The target is a bacterial putative pterin-4-alpha-carbinolamine dehydratase.

Target sequence: MAKLTDEELEVFLTNTEGWASQGDAIVKDFPFPGFRAAIAFVNRVADRAEEARHHPDIEIRYNHVRISLSTHDAGGVTEKDVAGAAGIDEAADSEAGAAGPDGG

Starting antibody Fv, with VH and VL each numbered sequentially: VH: QVQLVQSGAEVKKPGSSVKVSCKASGGTLSNLRFHWVRQAPGQGLEWMGGIDPESGTTDYNQRFKGRVTITADESTSTAYMELSSLRSEDTAVYYCAREEYAGWGLYYIKYWGQGTLVTVSS VL: DIVMTQTPLSLSVTPGQPASISCRSSQSFPSRKVPGNRHWYLQKPGQSPQLLIYFAFLRASGVPDRFSGSGSGTDFTLKISRVEAEDVGVYYCMQNVDSPVTFGQGTKLEIK

All structures and outcomes described here come from computation, and none has been measured in an experiment.

What happens when VL Pro30 is changed to Tyr?

Prediction: The change is expected to make little difference. Neither proline nor tyrosine keeps a steady contact with the target from this spot in CDR-L1. The starting design remains the parent, the best design so far, on which each mutant is built and against which it is judged.

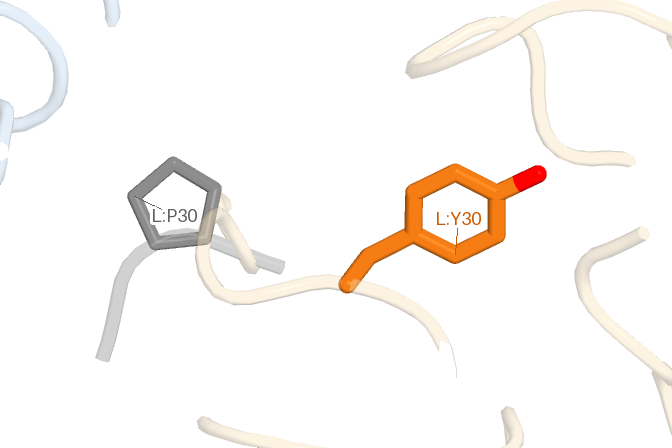
VL Pro30 to Tyr, with the old side chain gray and the new one orange; target residues, blue in other close-ups, are too distant to be drawn. In every panel, a dashed line is a polar contact in that particular model; the description keeps to bonds found in a majority of the models.

What does changing VL Lys33 to Gln do?

Prediction: It is expected neither to help nor to hurt, so the parent stays. In CDR-L1, lysine only grazes target Asp89, and glutamine does the same. The positive charge seems to contribute little.

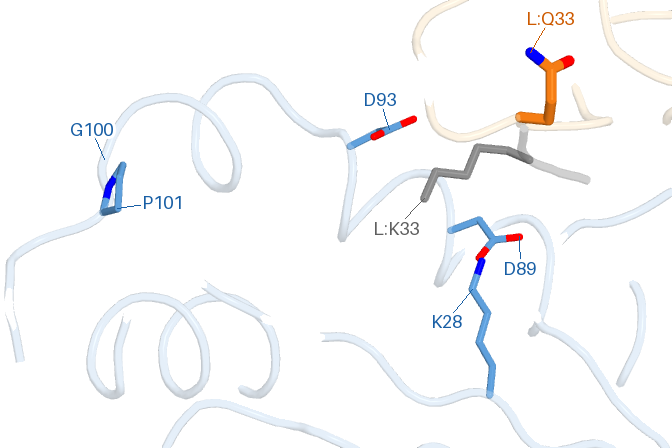
VL Lys33 to Gln, with target Lys28, Asp89 and Asp93.

How does the design respond to VL Pro35 to Tyr?

Prediction: This is expected to help greatly. The CDR-L1 proline rests against target Asn15. Tyrosine lies against target Phe12, Thr16 and Ala86, and hydrogen-bonds to Asp89 and the backbone of Ala86. Nearby, VL Arg32 gains contact with target Asp89. Tyrosine probably suits this site because its ring covers a largely nonpolar patch while its hydroxyl reaches polar partners. This mutant becomes the parent.

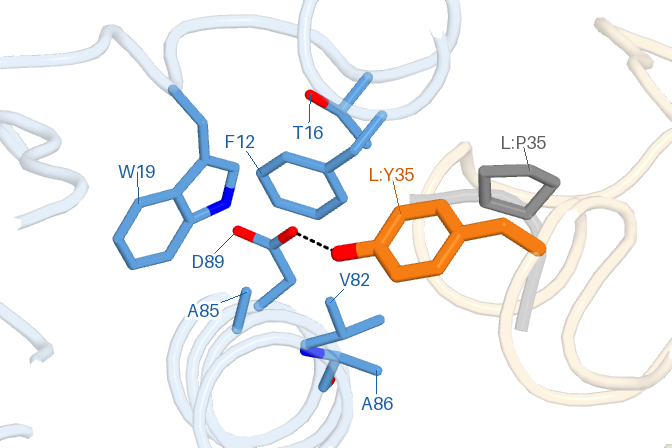
VL Pro35 to Tyr, with target Phe12, Thr16, Ala86 and Asp89.

What if VH Trp104 is changed to Ile?

Prediction: The change is expected to hurt badly and is dropped. From CDR-H3, tryptophan nestles among target Arg48, Ala49, Ala52, His54, Pro56, Ala83, Gly84 and Ile88. The mutant has no reliably modelled pose, so its contacts are unknown. The small alanines and glycine plausibly leave a hollow that a broad indole ring fills and isoleucine cannot.

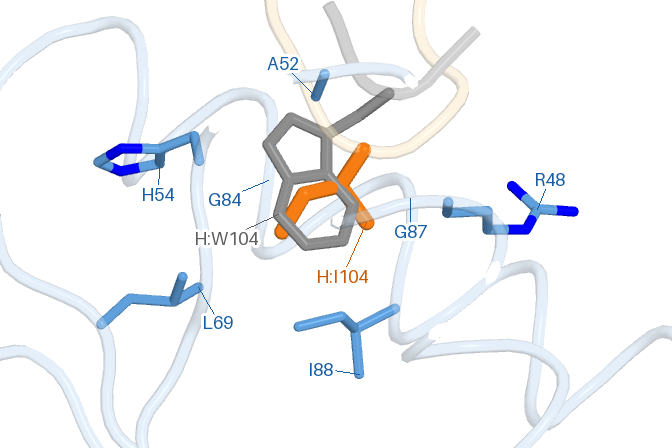
VH Trp104 to Ile, with target Arg48, Ala52, His54 and Ile88.

What comes of changing VH Leu106 to Tyr?

Prediction: Tyrosine is expected to help. It keeps the contacts that this CDR-H3 leucine makes with target Ala83 and Ala86, extends to Gly87 and hydrogen-bonds to Glu90. VH Ala102 and VH Tyr108 also meet target Glu79, the latter with a hydrogen bond, while VL Arg32 loses touch with target Glu90. The small residues along this target helix likely make room for a flat ring. The change is carried forward.

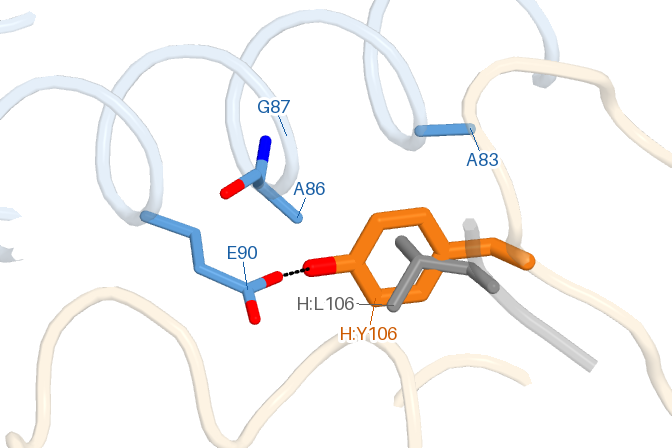
VH Leu106 to Tyr, with target Ala83, Ala86, Gly87 and Glu90.

How does a mutant with VH Trp104 to Leu, VH Tyr106 to Trp and VL Lys33 to Asn fare?

Prediction: Together these are expected to hurt severely, and the parent is kept. The mutant cannot be placed on the target with confidence. VL Lys33 only brushes target Ala86 and Asp93 in the parent, whereas both VH residues are closely engaged. Losing VH Trp104 is a likely cause, given the isoleucine result, but this mutant does not separate the changes.

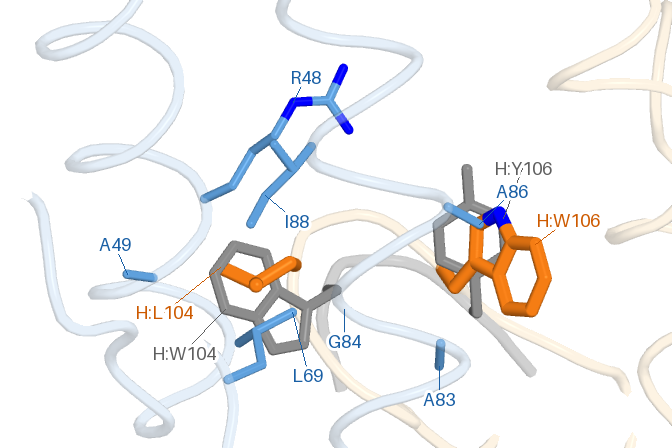
VH Trp104 to Leu and VH Tyr106 to Trp, with target Arg48, Ala83, Ala86 and Ile88.

What about VH Tyr106 to Asp, VH Tyr108 to Asp and VL Arg32 to Trp?

Prediction: This set is expected to hurt a great deal and is not kept. No dependable pose emerges. In the parent, the CDR-H3 tyrosines hydrogen-bond to target Glu90 and Glu79, and VL Arg32 just reaches target Asp93. Aspartates would remove the rings and could be repelled by the glutamates, though no single change can be blamed.

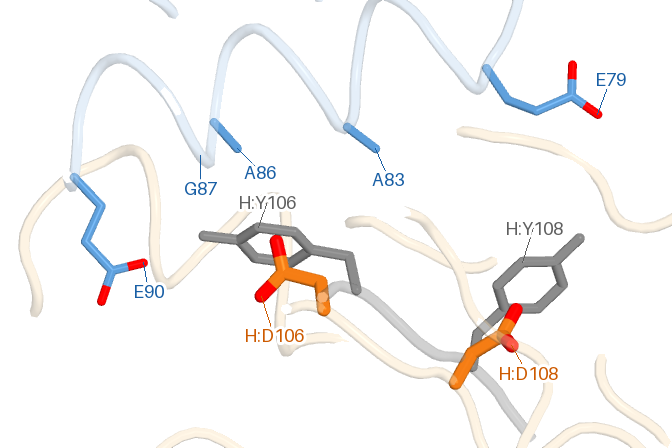
VH Tyr106 to Asp and VH Tyr108 to Asp, with target Glu79, Ala83, Ala86 and Glu90.

What follows from combining VH Tyr106 to Arg, VH Tyr108 to Asp and VL Tyr35 to Lys?

Prediction: The combination is expected to hurt sharply, leaving the parent in place. The mutant's position on the target is uncertain. Each replaced tyrosine provides both packing and hydrogen bonding in the parent. Arginine and lysine might seem good partners for target Glu90 and Asp89, but any such attraction appears insufficient in this combination.

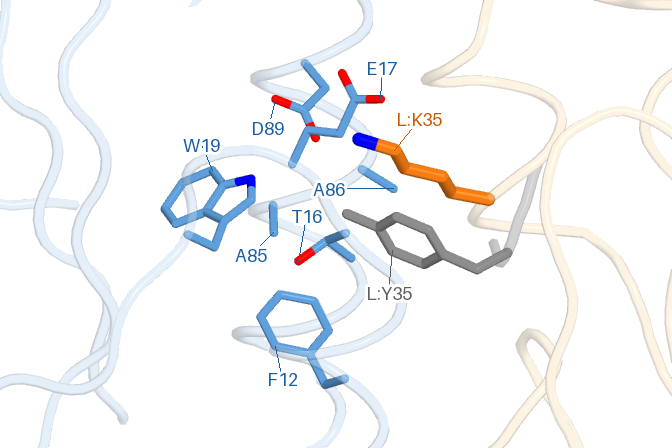
VL Tyr35 to Lys, laid onto the parent's pose, with target Phe12, Thr16, Ala86 and Asp89.

With VH Tyr106 now in the parent, what does VH Trp104 to Ile do?

Prediction: It is again expected to hurt badly and is set aside. The parent's tryptophan still spans the hollow between target Arg48 and Ile88, and isoleucine again yields no trustworthy pose. The nearby tyrosine apparently cannot make up for the missing indole.

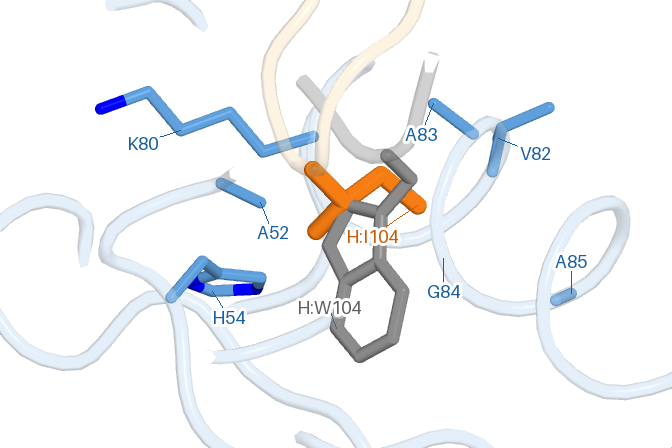
VH Trp104 to Ile, laid onto the parent's pose, with target Ala52, His54, Ala83 and Gly84.

What is the effect of VH Tyr106 to Ile?

Prediction: Isoleucine is expected to hurt greatly, so tyrosine stays. Contact with target Ala86 and Gly87 survives, but the Ala83 contact and the hydrogen bond to Glu90 go. The pose shifts, and VH Ala102 and VH Tyr108 lose target Glu79, although VH Trp104 gains contact with target Leu69 and a backbone hydrogen bond to Arg48. A short, branched side chain seems to seat the whole loop less well.

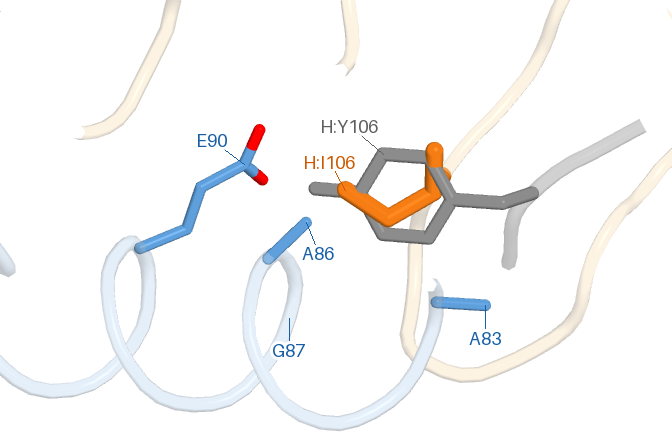
VH Tyr106 to Ile, with target Ala83, Ala86, Gly87 and Glu90.

How do VL Ser31 to Arg, VL Tyr35 to Glu and VL Leu58 to Phe work out together?

Prediction: They are expected to hurt severely, and none is kept. VL position 31 has no lasting contact either way. VL Glu35 merely skims target Asn15, giving up the tyrosine's packing and its hydrogen bonds to Ala86 and Asp89. In CDR-L2, VL Phe58 keeps target Val82 but trades Leu4 and Glu79 for Phe12. VH Ala102 and VH Tyr108 also stop packing against target Glu79. The tyrosine's removal looks costly, though it is not tested alone.

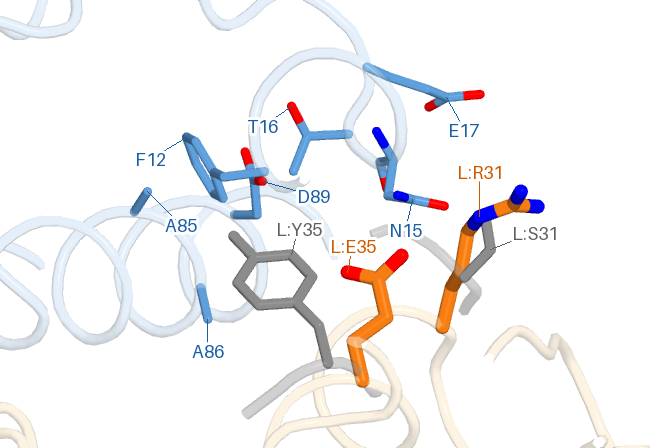
VL Tyr35 to Glu and VL Ser31 to Arg, with target Phe12, Asn15, Glu17 and Asp89.

What happens with VH Tyr108 to Gln, VL Phe57 to Tyr and VL Arg59 to Ile?

Prediction: These changes are expected to hurt a lot, and the parent stands. The modelled complex is too uncertain to show new contacts. In the parent, VH Tyr108 holds target Glu79, VL Phe57 covers target Val11, Phe12 and Val82, and VL Arg59 forms a salt bridge with target Glu7. Disturbing any of these could contribute.

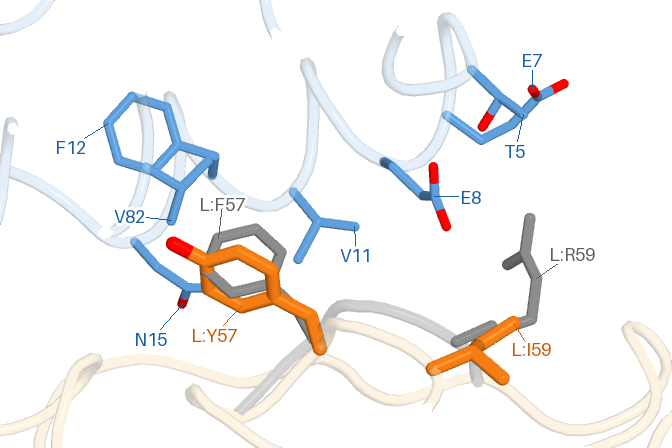
VL Phe57 to Tyr and VL Arg59 to Ile, with target Glu7, Glu8, Val11 and Phe12.

What if VL Arg59 alone is changed to Tyr?

Prediction: This is expected to hurt, so arginine is retained. The CDR-L2 position keeps its backbone hydrogen bond to target Glu8 and adds packing there, but the salt bridge with Glu7 becomes a hydrogen bond. Elsewhere, packing is lost between VH Tyr108 and target Glu79 and between VL Phe55 and target Val82, while VL Arg32 gains target Glu90. The acidic patch at Glu7 and Glu8 probably prefers a positive partner.

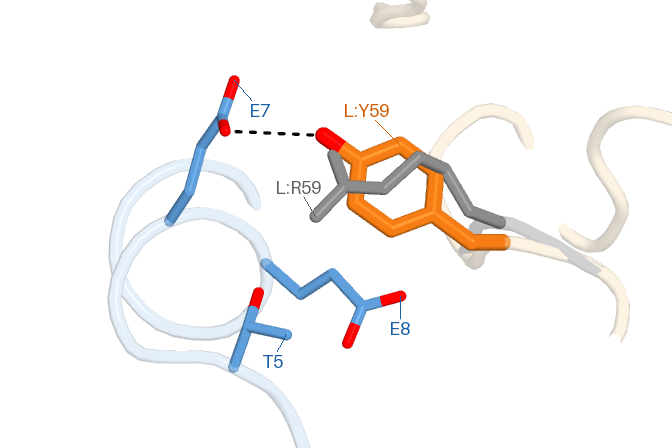
VL Arg59 to Tyr, with target Thr5, Glu7 and Glu8.

How does VL Phe57 to Arg compare with the parent?

Prediction: Arginine is expected to hurt here and is not adopted. This CDR-L2 side chain stays against target Phe12 but leaves Val11 and Val82, hydrogen-bonding instead to Thr16 and the backbone of Asn15. VL Phe55 also loses target Val82. A long, charged group may be a poor neighbor for this nonpolar patch, even when it finds hydrogen bonds.

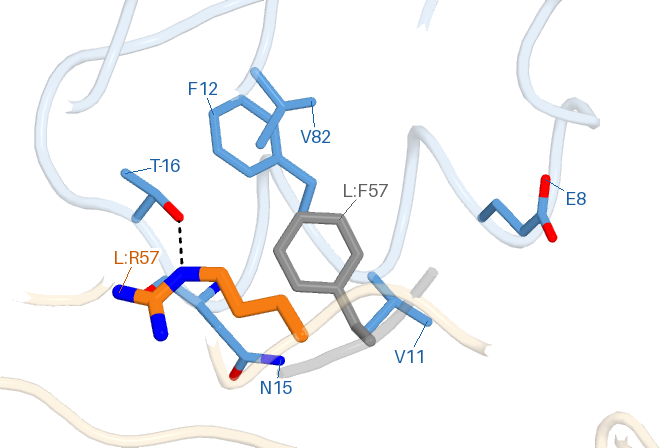
VL Phe57 to Arg, with target Val11, Phe12, Asn15, Thr16 and Val82.

What does VL Arg59 to Lys do?

Prediction: The change is expected to be roughly neutral, and the parent is unchanged. Lysine keeps the backbone hydrogen bond to target Glu8 and moves the salt bridge from Glu7 to Glu8, while VL Leu58 loses target Val82. Beside the tyrosine result, this suggests that positive charge matters more than which glutamate it pairs with.

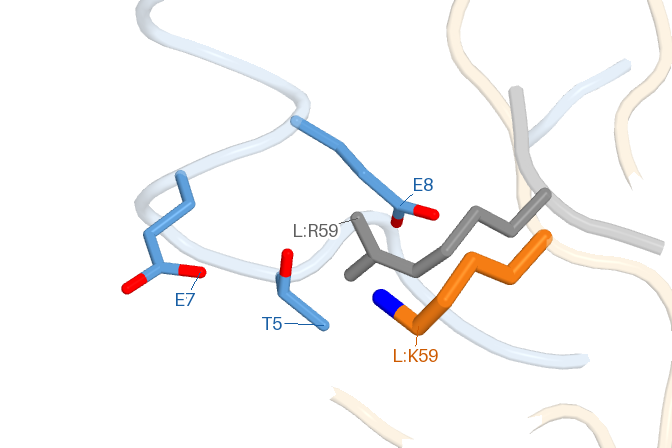
VL Arg59 to Lys, with target Thr5, Glu7 and Glu8.

What results from changing VL Arg32 to Ile?

Prediction: It is expected to hurt, so the parent stays. Arginine only grazes target Asp93 from CDR-L1, and isoleucine makes no steady contact, which explains little. The cost may be indirect: VH Ala102 and VH Tyr108 lose packing against target Glu79, and VL Phe55 against target Val82, although VH Trp104 gains a backbone hydrogen bond to target Arg48.

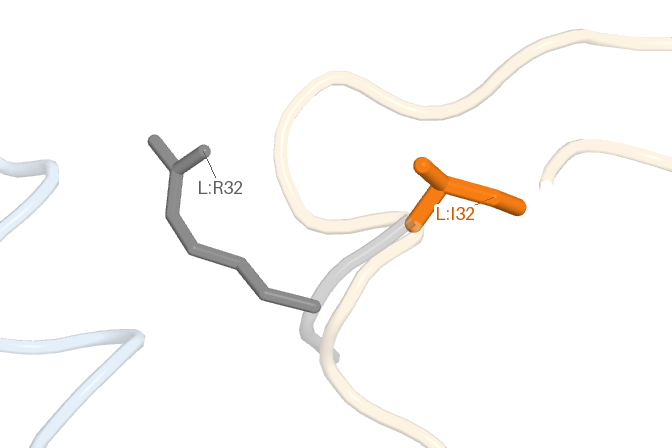
VL Arg32 to Ile, with no target residue near enough to be drawn.

And what about VL Arg32 to Gly?

Prediction: No real difference is expected, and glycine is not carried forward. Light contact with target Asp93 gives way to light contact with Ala86, Asp89 and Glu90. VL Tyr35 adds a hydrogen bond to the backbone of target Ala85, and VH Trp104 adds a backbone hydrogen bond to target Arg48. The arginine side chain appears dispensable, so its absence alone is unlikely to explain the isoleucine result.

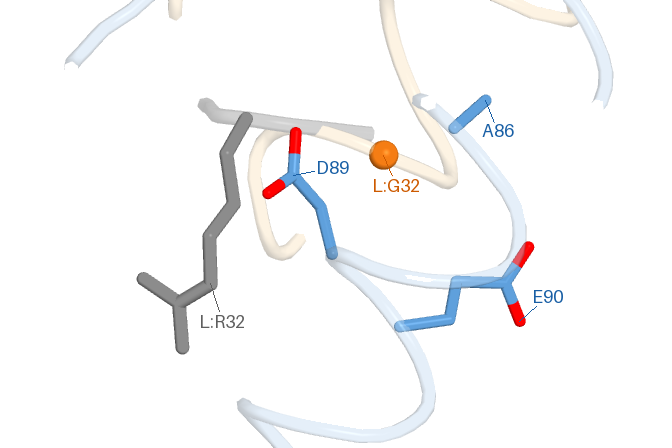
VL Arg32 to Gly, with target Ala86, Asp89 and Glu90.

How does a mutant with VH Glu100 to Gln, VL Arg32 to Phe and VL Phe57 to Ala fare?

Prediction: As a group, these are expected to help, and the mutant becomes the parent. VH Glu100 in CDR-H3 has no stable contact, while glutamine lightly touches target Glu79, perhaps easing repulsion. Where arginine only brushes target Asp93, VL Phe32 lies along Ala86, Asp89, Glu90 and Asp93. VL Ala57 keeps target Val11 but gives up Phe12 and Val82.

Elsewhere, VH Trp104 gains a backbone hydrogen bond to target Arg48 and takes over contact with target Gly87 from VH Tyr106, and VL Ser31 meets target Glu17. No mutant isolates any of these changes, so the credit belongs to the set.

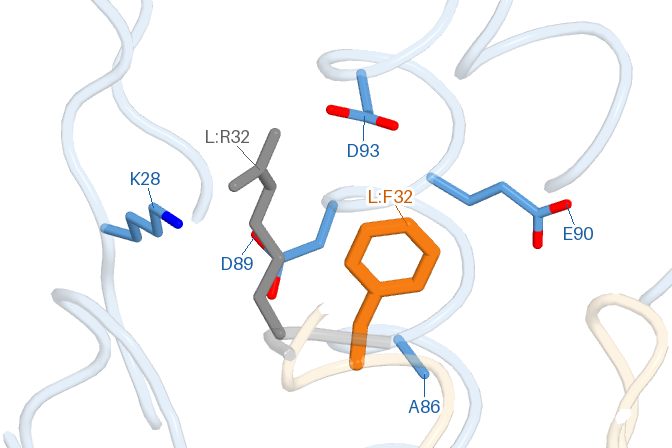
VL Arg32 to Phe, with target Ala86, Asp89, Glu90 and Asp93.

Which design comes out best overall?

The last mutant does, and it is predicted to be far better than the start. It carries VH Glu100 to Gln, VH Leu106 to Tyr, VL Arg32 to Phe, VL Pro35 to Tyr and VL Phe57 to Ala.

Final sequence: VH: QVQLVQSGAEVKKPGSSVKVSCKASGGTLSNLRFHWVRQAPGQGLEWMGGIDPESGTTDYNQRFKGRVTITADESTSTAYMELSSLRSEDTAVYYCAREQYAGWGYYYIKYWGQGTLVTVSS VL: DIVMTQTPLSLSVTPGQPASISCRSSQSFPSFKVYGNRHWYLQKPGQSPQLLIYFAALRASGVPDRFSGSGSGTDFTLKISRVEAEDVGVYYCMQNVDSPVTFGQGTKLEIK

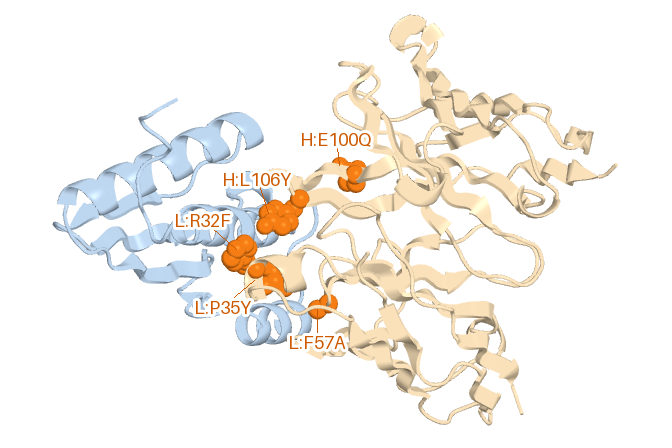
The final complex, with the target pale blue, the binder pale orange and side chains that differ from the start as orange spheres.

What does this target want from a binder?

The predictions favor aromatic rings laid against the small residues of the target's helices, with hydrogen bonds to the acidic residues around them. They favor tryptophan at VH 104, in the hollow lined by target Ala49, Ala52 and Gly84. Tyrosine is preferred at VH 106 and VL 35, where it covers target Ala86 and reaches Glu90 and Asp89, respectively. At VL 59, either arginine or lysine supplies a positive charge for target Glu7 or Glu8.

With less certainty, since these positions are changed this way only in combinations, the predictions favor keeping VH Tyr108 against target Glu79 and taking VH Gln100, VL Phe32 and VL Ala57 together. They argue against smaller aliphatic residues at VH 104, isoleucine at VH 106 or VL 32, arginine at VL 57, loss of the charge at VL 59, and combinations that put charged residues in place of the interface tyrosines.